Substitutions in a minibinder against a Chloroflexota transcriptional repressor

The target is a transcriptional repressor from Chloroflexota.

Target sequence: MHHYVKSSSELLRKRGYRLTPQRSMILNVIHEADAHLSIEQISERVQQQNPAVSLSTIYRTLELLKELGLVRENRLPGEPPRYERAPGKAHHHLICRGCHVIIHLDENLLGNLHEDLQQQYGFHGLTLDLVASGYCQACWQKRQSFPSAGESTAGMKSTSTPDES

Starting binder sequence: SVYAELTAIFYRLFFRFFPNRAEGLGGRARERAEEEWEEIFDEGLEEFERLKEQFRSGRIRSVEEFERKMREYFRELKRRRQ

This is the structural model for those sequences.
């Protein structure tokens, strides 16, 4: 934990920036969460530690940390952005639409995709960030079992309307 | 985690004892105030790591004891820096 803040301070200095106490605190909030946080969640945790920090200061700091590669913004369609620590390489995620669990994918899972894109489309210096959404096994089973069993029309036809029915 | 809680205590106490005094200043006065603030922060981090190690080893036995020792440290540091 503290090693990450010290390493980040050294990286900032090499790029002409300073890791002020406020920037250090905000970075630590994200690092300690080991999760994807909304700006509201970040703001709540930051303000518990220093109530004087405004939302605009938090947002501006997040933009700086993103530019420096210390924080990554993740955005699902139709949802507000979330923030996580950045390990210095591209991140790939599976996101469950049912329970919202986020699984970090091993880079090796992508196989030759980087090379194939470069070879087939002539792109160089590629950065890949893959986000795939679907349903985890548990949520998938619930969708196949409970909606069908709980929505049986046989029970509704026998009880819900006199002649309709 | 408990260590995330200790870190939150550290920052909360730091900002309580040493709020940013550079606000409202300009020029060299601002630069000196920011440099002093960052020096105090670095000293606080060193003590935080020492107390955190004492917590890990069992010499500090609770979060409340950690907070008390960290608060005492910042109180003393503030007196030295006046």
């Amino acid at each position: 934990m503290h090693h990450y803040v010290k390493s980040s301070s050294e990286l900032l200095r090499k790029r002409g920036y300073r890791l002020t106490p406020q920037r250090s605190m905000i970075l630590n909030v994200i690092h300690e969460a080991d999760a994807h946080l909304s700006i509201e969640q970040i703001s709540e945790r930051v303000q518990q530690q220093n109530p004087a920090v405004s939302l605009s200061t938090i947002y501006r700091t997040l933009e700086l940390l993103k530019e420096l590669g210390l924080v990554r913004e993740n955005r699902l369609p139709g949802e507000p952005p979330r923030y996580e620590r950045a390990p210095g390489k591209a991140h790939h995620h599976l996101i469950c639409r049912g329970c919202h669990v986020i699984i970090h994918l091993d880079e090796n899972l992508l196989g030759n995709l980087h090379e194939d894109l470069q070879q087939q489309y002539g792109f160089h210096g590629l950065t890949l960030d893959l986000v795939a959404s679907g349903y985890c096994q548990a949520c998938w089973q619930k969708r196949q079992s409970f909606p069908s069993a709980g929505e049986s029309t046989a029970g509704m036809k026998s009880t819900s309307t006199p002649d309709e029915s | 985690s408990v260590y995330a809680e200790l870190t939150a205590i550290f920052y909360r106490l730091f900002f309580r004892f040493f709020p940013n005094r550079a606000e409202g200043l300009g020029g060299r006065a601002r630069e000196r105030a920011e440099e002093e603030w960052e020096e105090i922060f670095d000293e606080g981090l060193e003590e935080f790591e020492r107390l955190k190690e004492q917590f890990r080893s069992g010499r500090i036995r609770s979060v409340e004891e950690f907070e008390r020792k960290m608060r005492e440290y910042f109180r003393e540091l503030k007196r030295r820096r006046q």

Every structure and outcome here comes from computational prediction, and none has been measured.

How do F15Q and F48Y rate as changes to the starting binder?

Prediction: Very harmful, most likely. Phe15, on the binder's first helix, rests against the target's Pro21, Gln22, Met25 and Asn50, while Phe48, on its second helix, meets target Met1. The mutant has no reliable placement on the target. Putting a polar amide beside proline and methionine may cost hydrophobic packing, but the hydroxyl added at position 48 could also contribute. The starting sequence remains the working design.

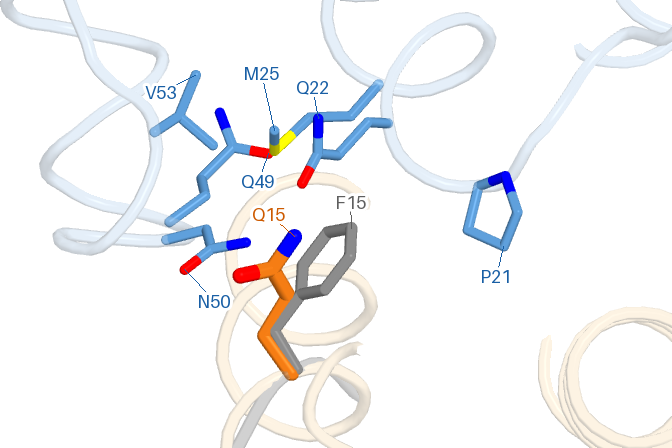
F15Q overlaid on the earlier pose near target Pro21, Gln22, Met25 and Asn50, with the old side chain gray, the new one orange and target residues blue. Only one of the repeated predictions is pictured each time, with dashes for its possible hydrogen bonds; the text follows the consensus of the predictions, so the two can differ.

If I introduce E38H, does binding go down?

Prediction: No, it holds about steady. Glu38, on the binder's second helix, forms a salt bridge with target Arg18. Histidine gives up that charge pairing but lies against both Arg18 and target Thr20, which may compensate. Elsewhere, binder Tyr11 loses a hydrogen bond to target Ser24, and binder Lys52 leaves target Met1. The substitution is not kept.

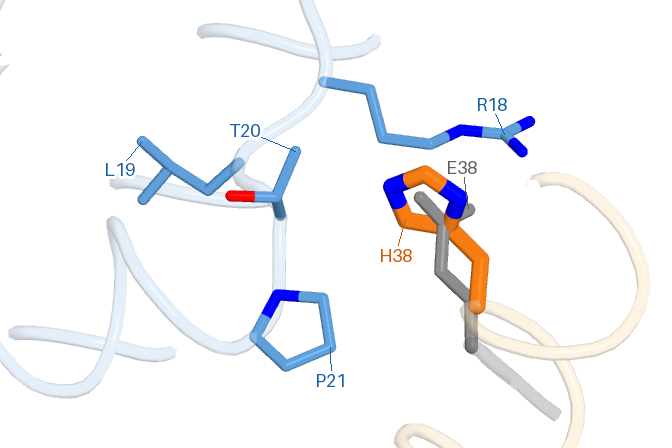
E38H beside target Arg18, Leu19, Thr20 and Pro21.

What is the verdict on W37Y with F41T: tighter, looser or the same binding?

Prediction: Much looser. In the binder's second helix, Trp37 and Phe41 both touch target Pro21, and Phe41 also reaches target Ser24. The mutant cannot be positioned with confidence. Aromatic faces suit a proline ring, so shrinking one and removing the other plausibly weakens this patch, though their effects cannot be separated. Both are discarded.

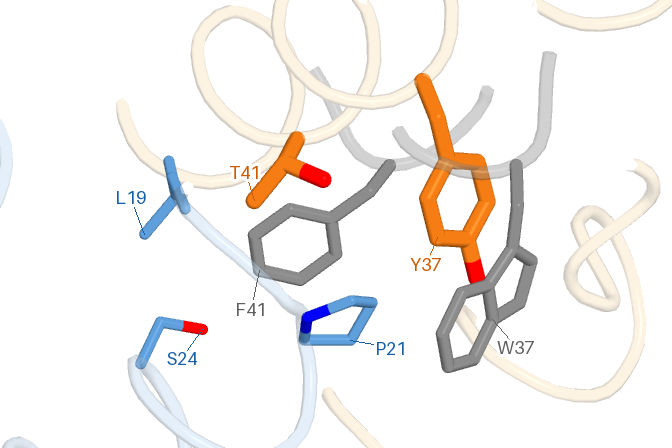
W37Y and F41T near target Leu19, Pro21 and Ser24.

How does F15L rate on its own?

Prediction: Very harmful, most likely. With leucine replacing the ring that lies against target Pro21, Gln22, Met25 and Asn50, no dependable complex emerges. Leucine is also hydrophobic, which suggests that this site needs the size or flat shape of phenylalanine as well. The working design keeps Phe15.

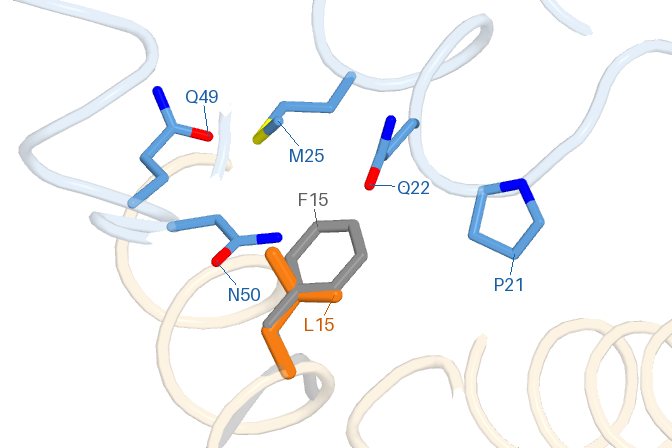
F15L overlaid on the earlier pose, with target Pro21, Gln22, Met25 and Asn50.

If I introduce F15V and K52Q, does binding go down?

Prediction: Yes, it drops sharply. Binder Lys52 ordinarily touches target Met1, but the mutant's placement is too uncertain to assign contacts to either new residue. Valine is shorter than leucine and probably fills even less of the space beside target Pro21 and Met25. That could explain the loss without any contribution from K52Q. Neither is kept.

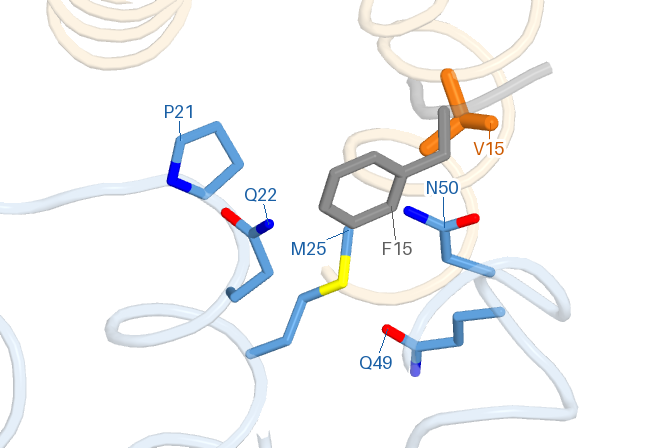
F15V with target Pro21, Gln22, Met25 and Asn50.

Is binding tighter, looser or the same with F15Y?

Prediction: Much looser. Tyrosine preserves the aromatic ring and adds only a hydroxyl, yet the binder no longer finds a convincing position. The site around target Pro21 and Met25 may lack room for that group, or may bury it without a hydrogen-bond partner. The working design is unchanged.

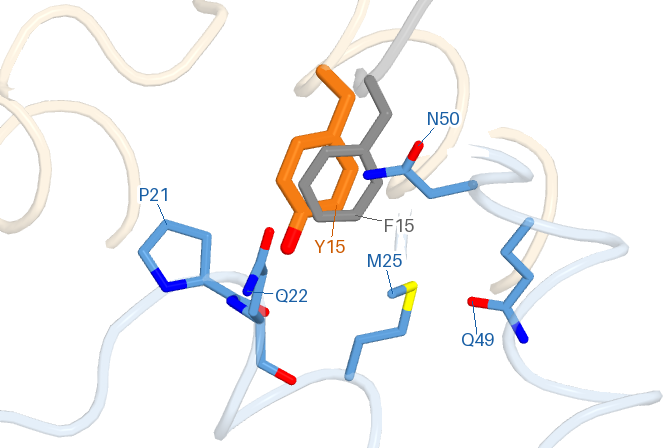
F15Y among target Pro21, Gln22, Met25 and Asn50.

How should F15Q with L45N be rated?

Prediction: Very harmful, most likely. Leu45, on the binder's second helix, leans on target His2, so this mutant turns two nonpolar contact residues into amides. Its bound arrangement is unresolved. Losing binder Phe15 is the likely cause given the earlier mutants, and the effect of L45N stays unknown. Both are set aside.

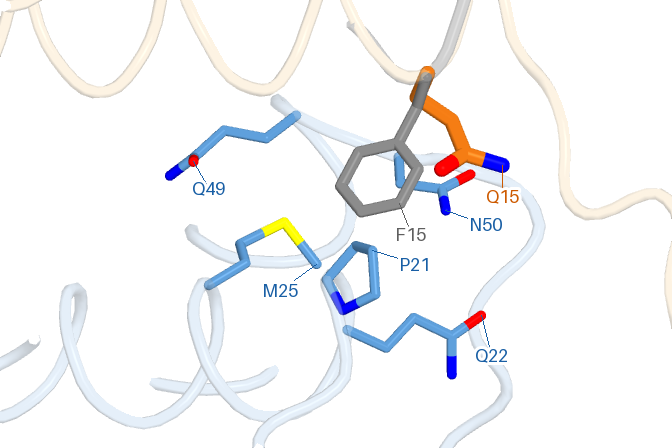
F15Q superimposed on the earlier pose beside target Pro21, Gln22, Met25 and Asn50.

Does binding fall if I combine A4E and F15Y?

Prediction: Yes, steeply. Ala4, on the binder's first helix, sits against target Glu32, where a glutamate could bring like charges together. There is no trustworthy pose in which to check that idea, and F15Y alone already produces a large predicted loss. The pair is dropped.

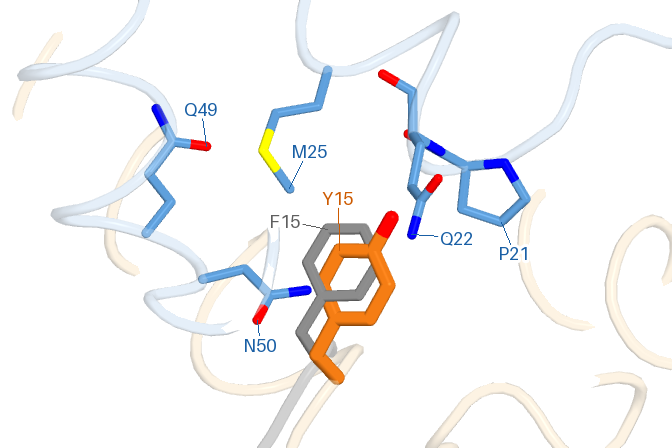
F15Y near target Pro21, Met25, Gln49 and Asn50.

What is the verdict on Y11I with L45V: tighter, looser or the same?

Prediction: Looser. Tyr11, on the binder's first helix, hydrogen-bonds to target Ser24, including its backbone, and nestles against target Met25, Asn28 and Gln49. The mutant docks differently: its Ile11 meets target Ile39 and Pro80, and position 45 trades target His2 for Leu55. Losing the aromatic ring may unseat the binder, although neither substitution is tested alone here. The working design stands.

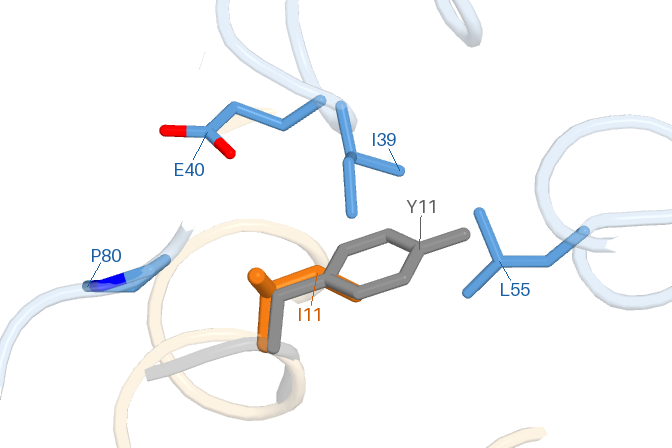
Y11I with the old binder overlaid on the new pose, near target Ile39, Glu40, Leu55 and Pro80.

How do D42M and K69A rate together?

Prediction: Beneficial, most likely. Neither Asp42, on the binder's second helix, nor Lys69, on its third, has a lasting target contact. The new Met42 only grazes target Val5, and Ala69 makes no stable contact either. Elsewhere, binder Glu35 gains a salt bridge to target Arg18 and binder Glu49 a hydrogen bond to the backbone of target His2, while binder Lys52 leaves target Met1. The benefit may therefore be indirect, and it cannot be assigned to one substitution. Both enter the working design.

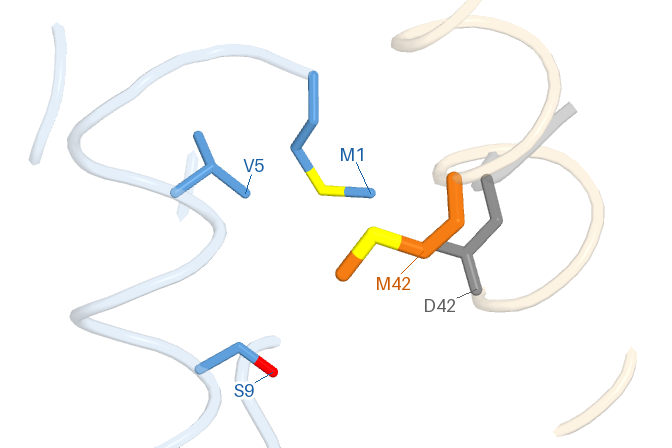
D42M near target Met1, Val5 and Ser9.

If I now introduce L45V and E49D, does binding go down?

Prediction: No, it goes up. Both substitutions shorten side chains on the binder's second helix. Val45 keeps leucine's contacts with target Met1 and His2 but gives up target Val5, against which binder Met42 now settles. Binder Asp49 hydrogen-bonds to the backbone of both Met1 and His2, where glutamate bonded only to His2. Together, the shorter residues may fit the start of the target chain more closely. Both are carried forward, so L45V is tolerable in this setting despite its earlier showing with Y11I.

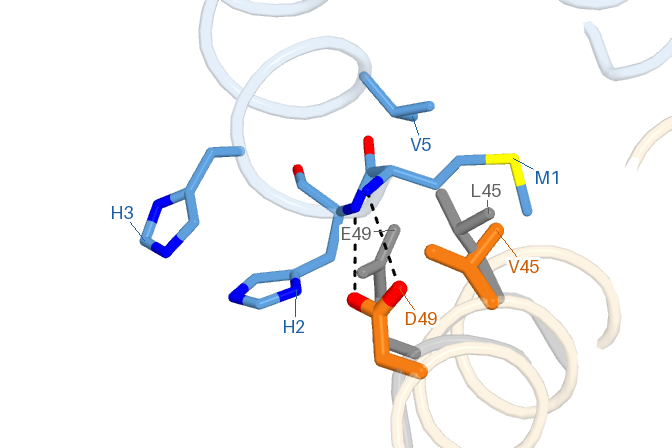
L45V and E49D beside target Met1, His2, His3 and Val5.

Do E38K and D49P make binding tighter, looser or the same?

Prediction: Much looser. Binder Glu38 touches target Arg18 and binder Asp49 holds the target's backbone, whereas neither replacement maintains a contact. The binder shifts, its Tyr11 losing the backbone bond to target Ser24 and its Val45 leaving target Met1. Lysine may be repelled by the arginine, while proline cannot make aspartate's side-chain hydrogen bonds and may distort the helix. Neither is adopted.

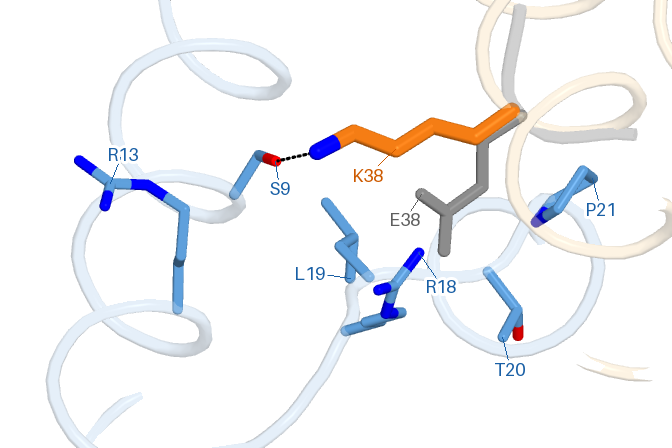
E38K near target Arg13, Arg18 and Thr20.

How does Y11F rate as a change to the working design?

Prediction: Very harmful, most likely. Phenylalanine retains the contacts with target Ser24, Met25, Asn28 and Gln49 and adds target Met1, but it has no hydroxyl to bond with Ser24. In this sequence, those hydrogen bonds appear to supply anchoring that the ring alone cannot. The binder keeps Tyr11.

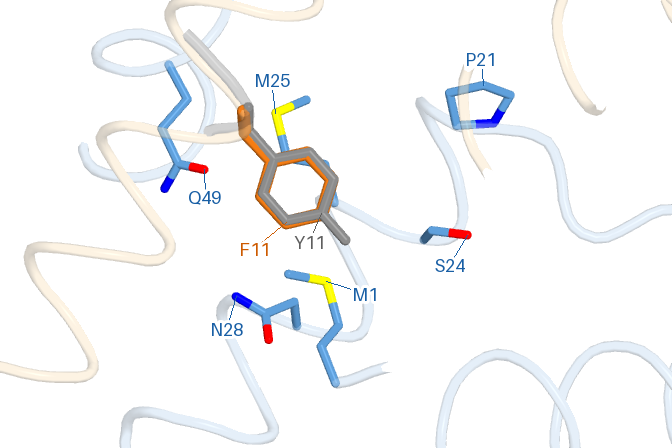
Y11F among target Met1, Ser24, Met25, Asn28 and Gln49.

Does binding go down with R12L and W37M?

Prediction: Yes, it drops. At position 12 of the binder's first helix, leucine touches target Gln49 as arginine does. At binder position 37, methionine only brushes target Pro21, against which tryptophan rests. Thinner coverage of the proline is a plausible cause, though removing the arginine's charge could matter too. The working design stays as it is.

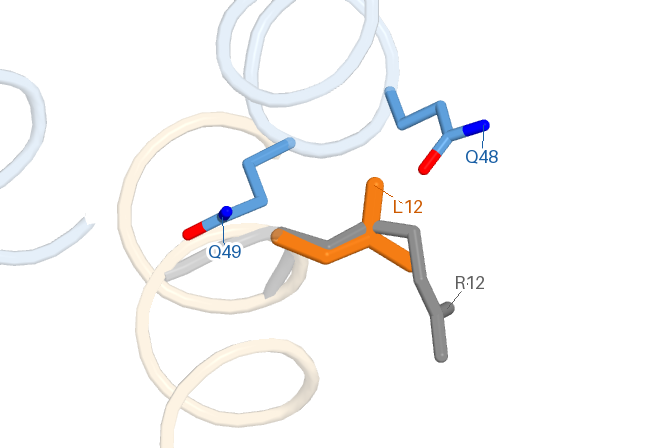
R12L beside target Gln48 and Gln49.

What is the verdict on E38N with F48W: tighter, looser or the same?

Prediction: Looser. Binder position 38 moves from target Arg18 to Thr20, and the bulkier Trp48 leaves target Met1 for a faint contact with Val5. Binder Phe10 also loses Met1, and binder Val45 exchanges target Met1 and His2 for Val5. Binder Asp49 gains a salt bridge to target Lys6 and binder Trp37 reaches target Gln22, but these additions apparently do not repay the losses. Both substitutions are left behind.

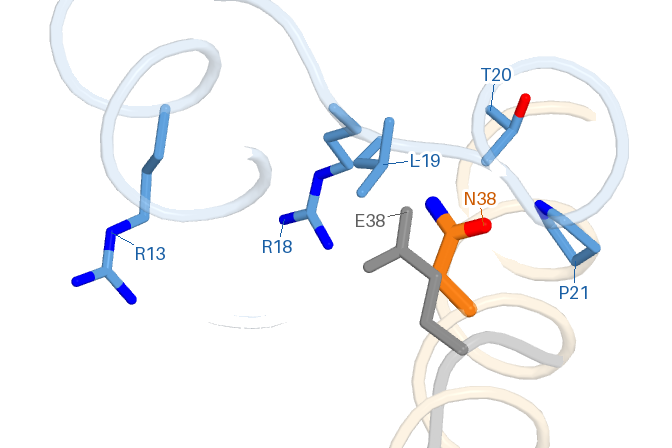
E38N near target Arg18, Leu19 and Thr20.

How does T7S rate?

Prediction: Beneficial, most likely. Thr7, on the binder's first helix, lies against target Met1, whereas serine hydrogen-bonds to target Asn28. Removing threonine's methyl group may let the hydroxyl turn toward the asparagine's amide, adding a polar anchor on a residue that binder Tyr11 also touches. T7S joins the working design.

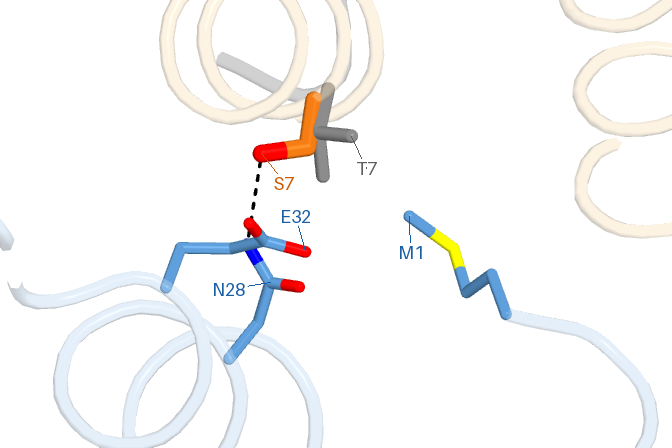
T7S with target Met1, Asn28 and Glu32.

If I introduce E35N, does binding go down?

Prediction: No, it stays about level. In the working design, Glu35 on the second helix now makes only glancing contact with target Arg18. Asparagine forms a hydrogen bond to that arginine but removes a negative charge near it, perhaps an even trade. The substitution is not retained.

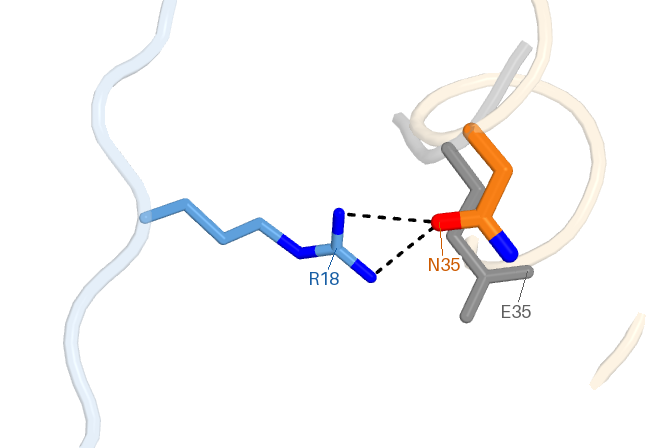
E35N beside target Arg18.

Is binding tighter, looser or the same with Y11F and W37Q?

Prediction: About the same. Binder Phe11 again loses the hydrogen bonds to target Ser24, keeps the ring's contacts and adds target Met1. Binder Gln37 rests on target Pro21 as tryptophan does. These contacts do not explain why Y11F is so costly earlier and tolerated here. The bond from binder Ser7 to target Asn28 may provide backup, or W37Q may compensate, but no mutant separates those possibilities. Neither substitution is kept.

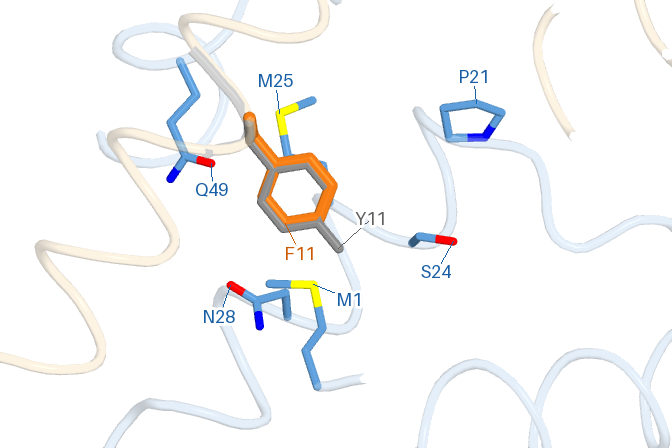
Y11F near target Met1, Ser24, Met25, Asn28 and Gln49.

The best design overall carries T7S, D42M, L45V, E49D and K69A. It is predicted to be far better than the starting binder, with a confidently modelled interface.

Final binder sequence: SVYAELSAIFYRLFFRFFPNRAEGLGGRARERAEEEWEEIFMEGVEEFDRLKEQFRSGRIRSVEEFERAMREYFRELKRRRQ

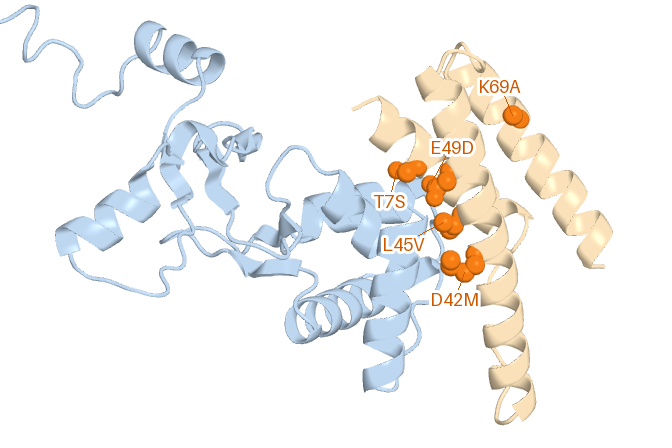
The whole final complex, with the target pale blue, the binder pale orange and side chains that differ from the start shown as orange spheres.

Against this target, the predictions favor an aromatic cluster around its Pro21 and Met25. Binder Phe15 is the clearest requirement, since even leucine or tyrosine alone brings a large predicted loss. The binder's Phe14, Trp37 and Phe41 complete the cover over the proline, although glutamine is tolerated at 37 in one pairing. At binder position 11, tyrosine is the safest choice because it combines packing with hydrogen bonds to target Ser24, but the need for its hydroxyl depends on the surrounding sequence. Serine is preferred to threonine at binder position 7, where it bonds to target Asn28.

Near the start of the target chain, the favored combination places binder Met42 against target Val5, binder Phe10, Val45 and Phe48 around target Met1, and binder Asp49 on the backbone of Met1 and His2. The binder's Glu34 and Glu38 pair with target Arg18, though histidine serves about equally at 38 in the starting design. The predictions argue against replacing Phe15 and, with less certainty because the substitutions come in pairs, against isoleucine at binder position 11, methionine at 37, lysine at 38, threonine at 41, tryptophan at 48 and proline at 49.